Interviewer: What is the target?

Designer: SH3 domain-binding glutamic acid-rich-like protein 3 from Neopterygii, a group of ray-finned fishes. The site is a helical surface with an aromatic patch flanked by acidic residues.

Interviewer: The binder is an antibody Fv, numbered sequentially along each chain.

The target sequence: MALTIYYSSVSGSREVKQQQTEIFQYLDSMKMKYKALDIAVSNDIKQEMRQKTGNPTAMPPQIFNGEVYCGDYAIFFQALEDRKADEFFKASSSKSSTAFC

The starting design: VH: QVQLVQSGGEVKKPGASVKVSCKASGYILPLRSASWVRQAPGQGLEWMGWIDTLYNAQKYAQKVQGRVSMTIDTHTSTANMELRSLRSDDTAVYYCAKLRRLKSRSGYFYHIDVWGQGTTVTVSS VL: DVVMTQSPLSLPVTLGQPASISCRSSQSLVDSDGDNLLSWFQQRPGQSPRRLIYKASERASGVPDRFSGSGSGTDFTLKISRVEAEDVGVYYCMQYLQSTYTFGGGTKVEIK

Folding the sequences together gives this model.
Amino acid sequence: MALTIYYSSVSGSREVKQQQTEIFQYLDSMKMKYKALDIAVSNDIKQEMRQKTGNPTAMPPQIFNGEVYCGDYAIFFQALEDRKADEFFKASSSKSSTAFC
Amino acid sequence: QVQLVQSGGEVKKPGASVKVSCKASGYILPLRSASWVRQAPGQGLEWMGWIDTLYNAQKYAQKVQGRVSMTIDTHTSTANMELRSLRSDDTAVYYCAKLRRLKSRSGYFYHIDVWGQGTTVTVSS
Amino acid sequence: DVVMTQSPLSLPVTLGQPASISCRSSQSLVDSDGDNLLSWFQQRPGQSPRRLIYKASERASGVPDRFSGSGSGTDFTLKISRVEAEDVGVYYCMQYLQSTYTFGGGTKVEIK
């Protein structure tokens, strides 16, 4: 498992900050290893996120396992509500922004 | 297991407002959707409305439209319902309930998952 | 609004015997996936409601298998195969196909 989380350290949105915190808190509480990439560090990181999601207007947070797109916050939340976190993070069947659902 | 704990009972006069709170615990995710249902003494259940803060959706029952406000503070996992311009027929036990979202081809539906213990609101002159 | 009609209003039953509660909706509760969007709740005396059944027939976690739901479209039934003393209370159906939820009037189950 090679989890990568694209986030923004300088988001002006309280909602985006909360979403990012929830993802990190979940991963930390479950002792899951991940790499966090801050899109505020460079435009190259932001463009990398958008290219990998296939959405030119994608906003953080965005969750990947290697080259496979797991989803955004809404998909993450729904997966946890449904007790399907393992399926969400494995994302074994799809590379789309709707990979889980 | 998720538990919903509501604020204590209240006695109000006609024309006043009441705010009932409902705190979720025993769940790693914050509370993001809830419904409110009331029950007048000796009566059945009456739906008042629901709110979902993830998808920014809400609906109020026509009978309370214009007098009710529902919010969720996701940092504290607390749902709040305020009912204004109280009348004697607003006397009831008020329940909060956590929603679960169901995906369908035609959209999303919400059903009630877990109920709070209830809050008695008495409106008398 | 969808009108939900329950029968009977009161249901006296002998311990160990079956009980059956009817719920009828004024319009079909079938969604685009073919699911019937109806829940059953139990309210014991002095307690808050708890969910028994969702999608007309799916038993909620922790609900004994003596409870079963059936029906489709506009006609639904909750059955208790063998009534126990703890099953005393009022039972409600609720539709959630429309965003404006509506409850049935309730059925009071009593031990006679």
């Amino acid at each position: 498992m090679a989890l990568t989380i694209y986030y923004s350290s300088v988001s002006g949105s309280r909602e985006v900050k909360q979403q990012q915190t929830e993802i990190f808190q979940y991963l930390d509480s479950m002792k899951m290893k991940y790499k966090a990439l801050d899109i505020a560090v460079s435009n190259d990181i932001k463009q990398e996120m958008r290219q990998k999601t296939g959405n030119p207007t994608a906003m953080p947070p965005q969750i990947f396992n290697g080259e496979v797109y797991c989803g955004d916050y809404a998909i993450f939340f729904q997966a946890l509500e449904d007790r399907k976190a393992d399926e969400f993070f494995k994302a074994s069947s799809s590379k789309s922004s709707t990979a889980f659902c | 297991q998720v538990q919903l704990v509501q604020s204590g009972g209240e006695v109000k006069k006609p024309g006043a407002s009441v705010k009932v709170s409902c705190k979720a615990s025993g769940y790693i995710l914050p509370l993001r959707s809830a419904s409110w249902v009331r029950q007048a003494p000796g009566q059945g259940l009456e739906w008042m409305g629901w709110i979902d803060t993830l998808y920014n959706a809400q609906k109020y029952a026509q009978k309370v439209q214009g007098r009710v406000s529902m919010t969720i503070d996701t940092h504290t996992s607390t749902a709040n319902m305020e009912l204004r311009s109280l009348r004697s027929d607003d006397t009831a036990v008020y329940y909060c309930a956590k929603l679960r979202r169901l995906k369908s081809r035609s959209g999303y539906f919400y059903h009630i998952d877990v109920w709070g213990q209830g809050t008695t609101v008495t409106v008398s002159s | 609004d969808v009108v939900m009609t329950q029968s009977p209003l009161s249901l006296p039953v002998t311990l160990g015997q079956p009980a059956s509660i009817s719920c009828r909706s004024s319009q079909s509760l079938v969604d685009s996936d073919g699911d019937n969007l109806l829940s059953w709740f139990q309210q014991r005396p002095g307690q808050s409601p708890r969910r028994l059944i969702y999608k007309a027939s799916e038993r909620a976690s922790g609900v004994p298998d003596r409870f079963s739901g059936s029906g489709s479209g506009t006609d639904f039934t909750l059955k208790i195969s063998r009534v126990e003393a703890e099953d005393v209370g009022v039972y409600y159906c609720m539709q959630y196909l429309q965003s404006t939820y509506t409850f049935g009037g309730g059925t009071k189950v009593e031990i006679k």

How do they meet?

Designer: Every structure and outcome here is a computer prediction, not a measurement. VH makes the contacts. Its Leu29 and Leu54 lie against target Phe77, its Arg32 pairs with target Glu15 and Glu22, and its Tyr27, Lys98 and Arg100 gather around target Glu81.

Interviewer: Is weaker binding predicted with VH Pro30 to Asn and Leu54 to Met?

Designer: No, better binding is predicted, and this becomes the incumbent. Asn30, in CDR-H1, keeps proline's contact with target Glu22, reaches Gln18 and adds a backbone hydrogen bond to Glu22, plausibly using the NH that proline lacks. Met54, in CDR-H2, covers target Tyr73, Ala74 and Phe77 as leucine does. Elsewhere, VH Ile28 gains target Gln25, while VH Tyr55 and Arg101 each give up a contact. Neither mutation can take sole credit.

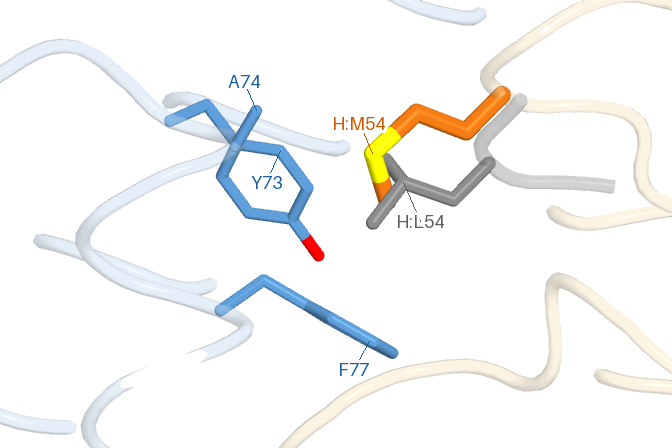
VH Leu54 to Met beside target Tyr73, Ala74 and Phe77, with the old side chain gray, the new one orange and target residues blue. These views use one predicted model apiece and draw its polar contacts as dashes; the description keeps to bonds found in a majority of the models.

Interviewer: Can VH Leu29 to Tyr with Leu99 to Tyr be regarded as beneficial?

Designer: No, the pair is predicted to be very detrimental, leaving no reliable binding geometry. Leu29 nestles against target Glu22, Phe76, Phe77 and Leu80, whereas Leu99, in CDR-H3, only grazes Glu81. Tyrosine may be too bulky for position 29, though either mutation could be responsible.

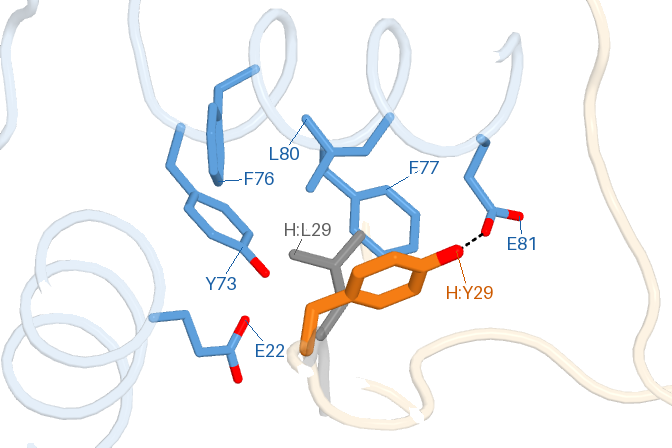
VH Leu29 to Tyr near target Phe76, Phe77 and Leu80.

Interviewer: Suppose VH Arg32 to His and Leu99 to Ala are present. Is it a poorer binder?

Designer: Yes, a far poorer one is predicted, with its placement uncertain. Arg32 bridges target Glu15 and Glu22 and hydrogen-bonds to Tyr73. Histidine is shorter and mostly neutral, so it probably cannot do all that. Leu99 has little contact to lose, but might support its loop.

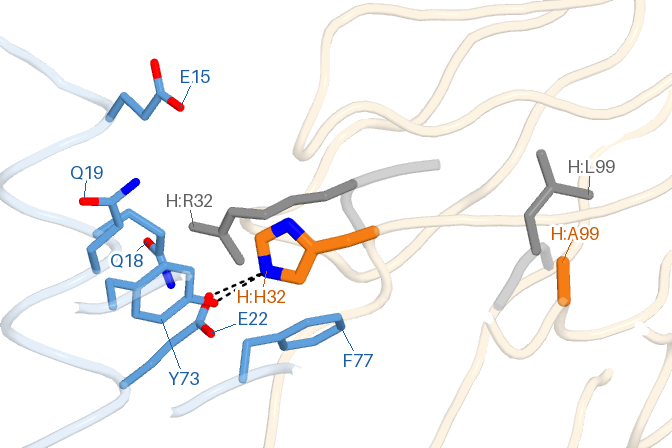
VH Arg32 to His and Leu99 to Ala, with target Glu15, Glu22 and Tyr73.

Interviewer: Which way does binding move with VH Tyr27 to His and Lys98 to Asn?

Designer: Sharply downward in the prediction, with no dependable pose. In the incumbent, Tyr27 hydrogen-bonds to target Glu81 and Lys98 forms a salt bridge with it. Two shorter side chains and one less positive charge likely leave that carboxylate poorly partnered.

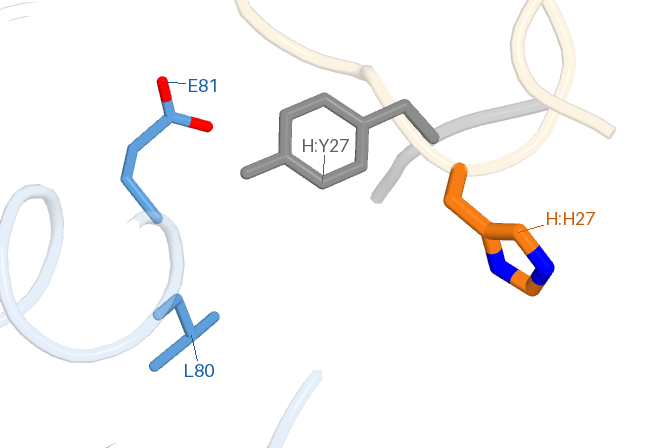
VH Tyr27 to His, overlaid on the earlier pose, near target Leu80 and Glu81.

Interviewer: What follows from VH Lys98 to Arg and Arg100 to Trp?

Designer: Weaker engagement is predicted. Arg98 keeps the charge but loses the bridge to target Glu81, suggesting that shape matters too. Trp100 still rests on Glu81, but lacks arginine's hydrogen bond to that residue's backbone and its salt bridge with target Asp82. VH Asn30 also loses its packing against target Glu22.

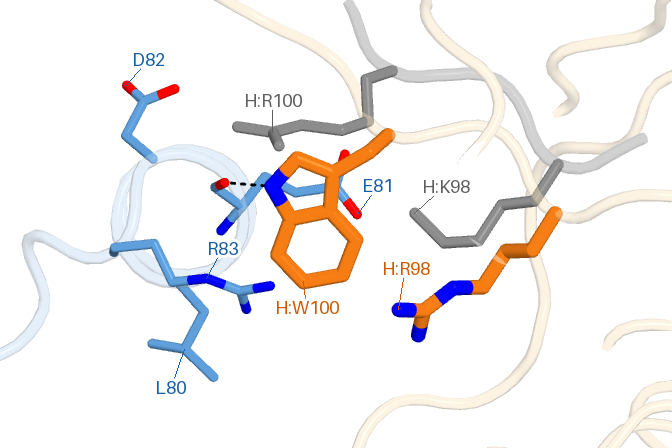
VH Arg100 to Trp and Lys98 to Arg beside target Glu81 and Asp82.

Interviewer: Would one expect VH Asn30 to Gly to bind less well?

Designer: Yes, much weaker binding is predicted, and no convincing complex emerges. This single mutation shows that the position matters. Glycine could still offer a backbone hydrogen bond, but it has no side chain to lay against target Gln18 and Glu22, and its flexibility may loosen CDR-H1.

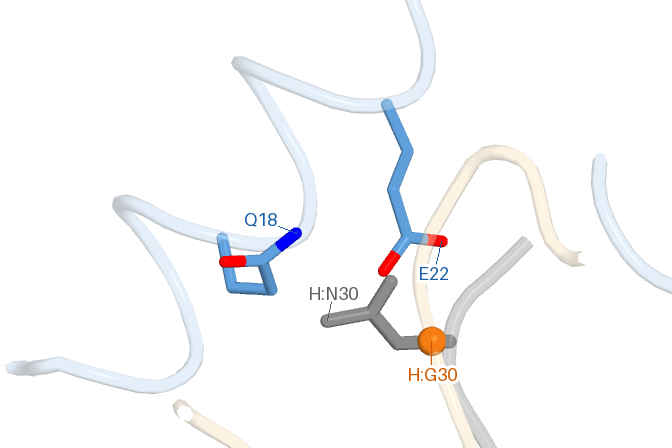
VH Asn30 to Gly, overlaid on the earlier pose, near target Gln18 and Glu22.

Interviewer: Is VH Ile28 to Met with Lys98 to Tyr helpful?

Designer: No, it is predicted to be strongly harmful, and the pose is unsettled. Ile28 sits against target Gln25 and Tyr26, where flexible methionine may fit less snugly. Tyrosine cannot reproduce Lys98's salt bridge to target Glu81. Their shares cannot be separated.

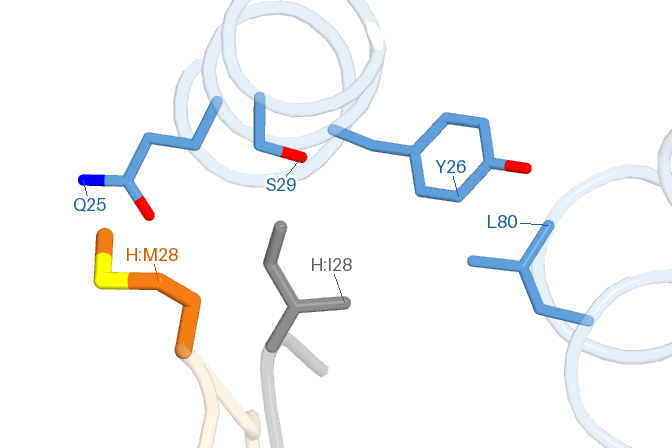
VH Ile28 to Met, overlaid on the earlier pose, near target Gln25 and Tyr26.

Interviewer: Suppose we have VH Asn30 to Asp and Arg32 to Leu. Does binding suffer?

Designer: Yes, badly, according to the prediction, which finds no trustworthy arrangement. Asp30 would put negative charge beside target Glu22, while Leu32 removes the positive charge serving both Glu15 and Glu22. An electrostatic mismatch is a reasonable inference.

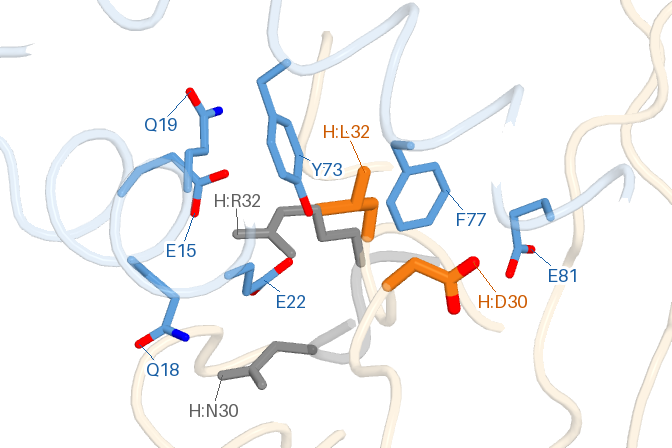
VH Arg32 to Leu and Asn30 to Asp, overlaid on the earlier pose, near target Glu15 and Glu22.

Interviewer: In which direction do VH Tyr27 to Arg and Arg105 to Ser take binding?

Designer: Upward, as modelled, and both join the incumbent. Arg27 replaces tyrosine's hydrogen bond to target Glu81 with a salt bridge, and VH Ile28 now also touches target Glu22. Position 105, in CDR-H3, has no lasting contact before or after. The new charge pair is the likelier explanation, though it is not tested alone.

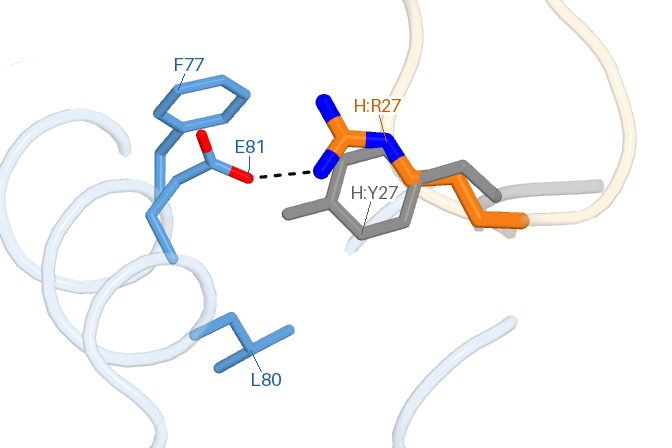
VH Tyr27 to Arg beside target Phe77, Leu80 and Glu81.

Interviewer: What is the consequence of VH Ile28 to His and Met54 to Tyr?

Designer: Much weaker engagement is predicted, with no well-defined pose. Ile28 packs against target Glu22, Gln25 and Tyr26, and Met54 against Tyr73, Ala74 and Phe77. Rigid rings may fit these surfaces less well than aliphatic chains.

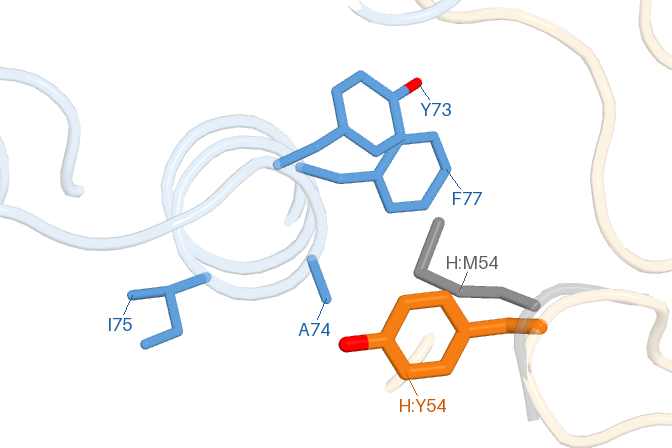
VH Met54 to Tyr, overlaid on the earlier pose, near target Tyr73, Ala74 and Phe77.

Interviewer: Is poorer binding expected from VH Asp113 to Glu?

Designer: No, better binding is expected, so it is carried forward. Asp113, in CDR-H3, makes no sustained target contact, and the longer glutamate comes near target Glu81, a like charge that would ordinarily repel it. The contacts do not explain this gain.

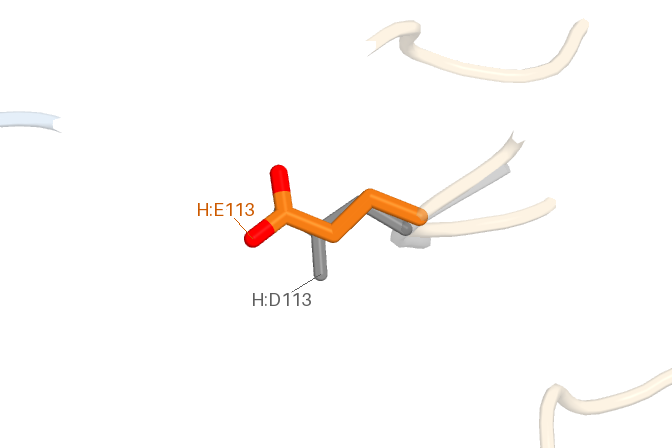
VH Asp113 to Glu, with no target residue close enough to be drawn.

Interviewer: Can VH Arg27 to Lys with Tyr55 to Leu be considered an improvement?

Designer: No, predicted binding is far worse. Lys27 retains the salt bridge to target Glu81. Tyr55, in CDR-H2, only brushes target Ala74, and leucine loses even that, while VH Ile28 slips off target Glu22. These small changes hardly account for the drop, and a surviving salt bridge evidently guarantees little.

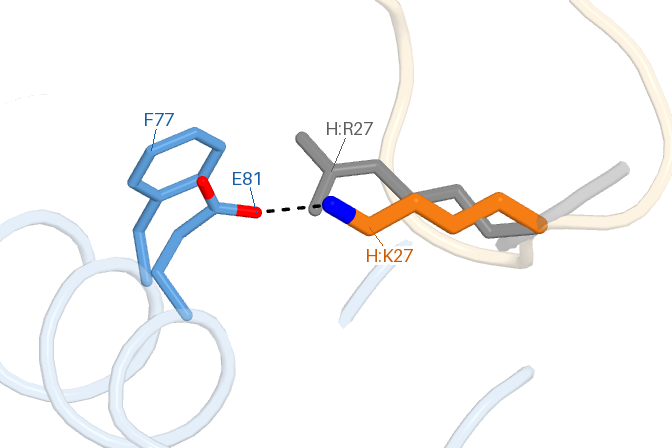
VH Arg27 to Lys beside target Phe77 and Glu81.

Interviewer: Suppose VH Arg32 to Phe and Met54 to Trp are present. Is the binder poorer?

Designer: Yes, far poorer in the prediction, and it cannot be placed with confidence. Phenylalanine might pack against target Tyr73 and Phe77, but cannot supply arginine's salt bridges or hydrogen bond. Tryptophan may crowd the same patch, where Met54 already fits.

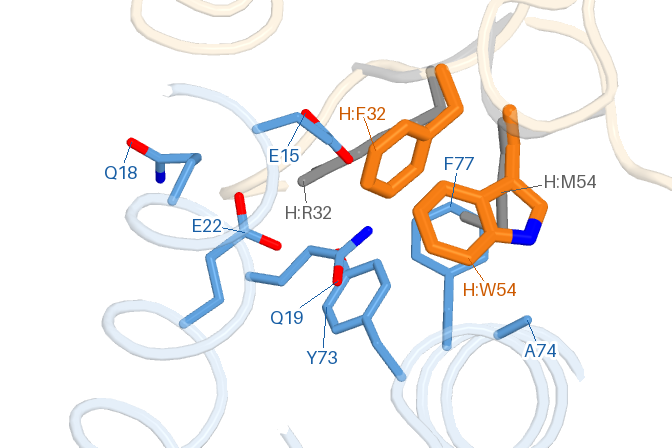
VH Arg32 to Phe and Met54 to Trp, overlaid on the earlier pose, near target Glu22, Tyr73 and Phe77.

Interviewer: Where does binding go with VH Asn30 to Ser and Arg100 to Ser?

Designer: The prediction is downward. Ser30 keeps the backbone hydrogen bond to target Glu22 and trades packing for a second hydrogen bond. Ser100 scarcely reaches target Glu81, losing both the bond to its backbone and the bridge to Asp82. Those losses plausibly outweigh any gain.

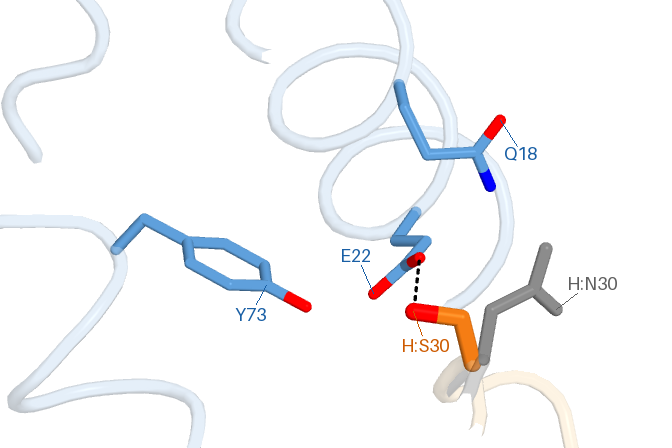
VH Asn30 to Ser beside target Gln18, Glu22 and Tyr73.

Interviewer: What do you predict for VH Asn30 to Asp and Lys98 to Ser?

Designer: Much weaker engagement is expected, without a credible pose. Aspartate would face target Glu22, and serine forfeits the bridge to target Glu81. Both make the binder more negative against an acidic surface, which likely hurts.

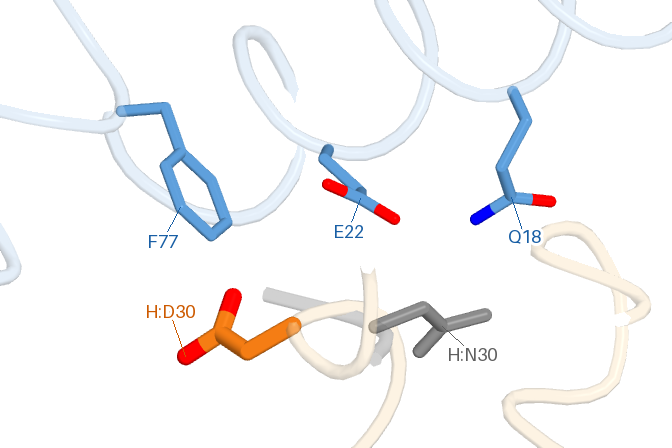
VH Asn30 to Asp, overlaid on the earlier pose, near target Gln18 and Glu22.

Interviewer: Is weaker binding predicted with VL Thr100 to Ser?

Designer: No, comparable binding is predicted, and the incumbent stays. Neither residue at this CDR-L3 position holds a contact with the target, so removing a methyl group presumably matters little.

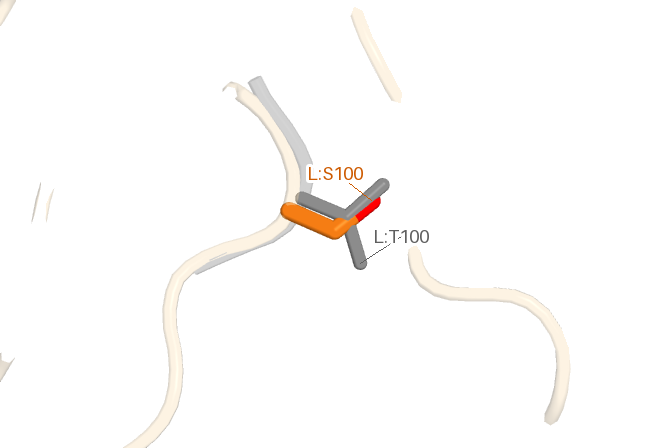
VL Thr100 to Ser, with no target residue near enough to be drawn.

Interviewer: Which design is best overall?

Designer: The one carrying VH Tyr27 to Arg, Pro30 to Asn, Leu54 to Met, Arg105 to Ser and Asp113 to Glu. It is predicted to bind far better than the start, with a confidently modelled interface.

Its sequence: VH: QVQLVQSGGEVKKPGASVKVSCKASGRILNLRSASWVRQAPGQGLEWMGWIDTMYNAQKYAQKVQGRVSMTIDTHTSTANMELRSLRSDDTAVYYCAKLRRLKSSSGYFYHIEVWGQGTTVTVSS VL: DVVMTQSPLSLPVTLGQPASISCRSSQSLVDSDGDNLLSWFQQRPGQSPRRLIYKASERASGVPDRFSGSGSGTDFTLKISRVEAEDVGVYYCMQYLQSTYTFGGGTKVEIK

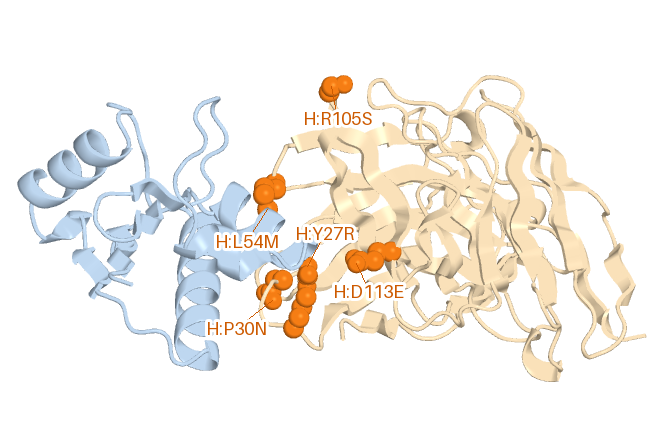
The whole final complex, with the target pale blue, the binder pale orange and side chains that differ from the start as orange spheres.

Interviewer: What does this target want from a binder?

Designer: The predictions favor positive charge at both acidic flanks: VH Arg32 for target Glu15 and Glu22, and VH Arg27, Lys98 and Arg100 for target Glu81 and Asp82. Between them, they favor aliphatic side chains, with VH Leu29 and Met54 on the patch around target Phe77, and VH Ile28 against target Gln25 and Tyr26. At VH position 30 they favor neutral asparagine, which both packs on and hydrogen-bonds to target Glu22. VH Glu113 is also favored, for unclear reasons.

They disfavor glycine or aspartate at VH 30, rings at VH 28, 29 and 54, and replacing VH Arg32, Lys98 or Arg100. Most of those warnings come from paired mutations, so they are less certain for any one position.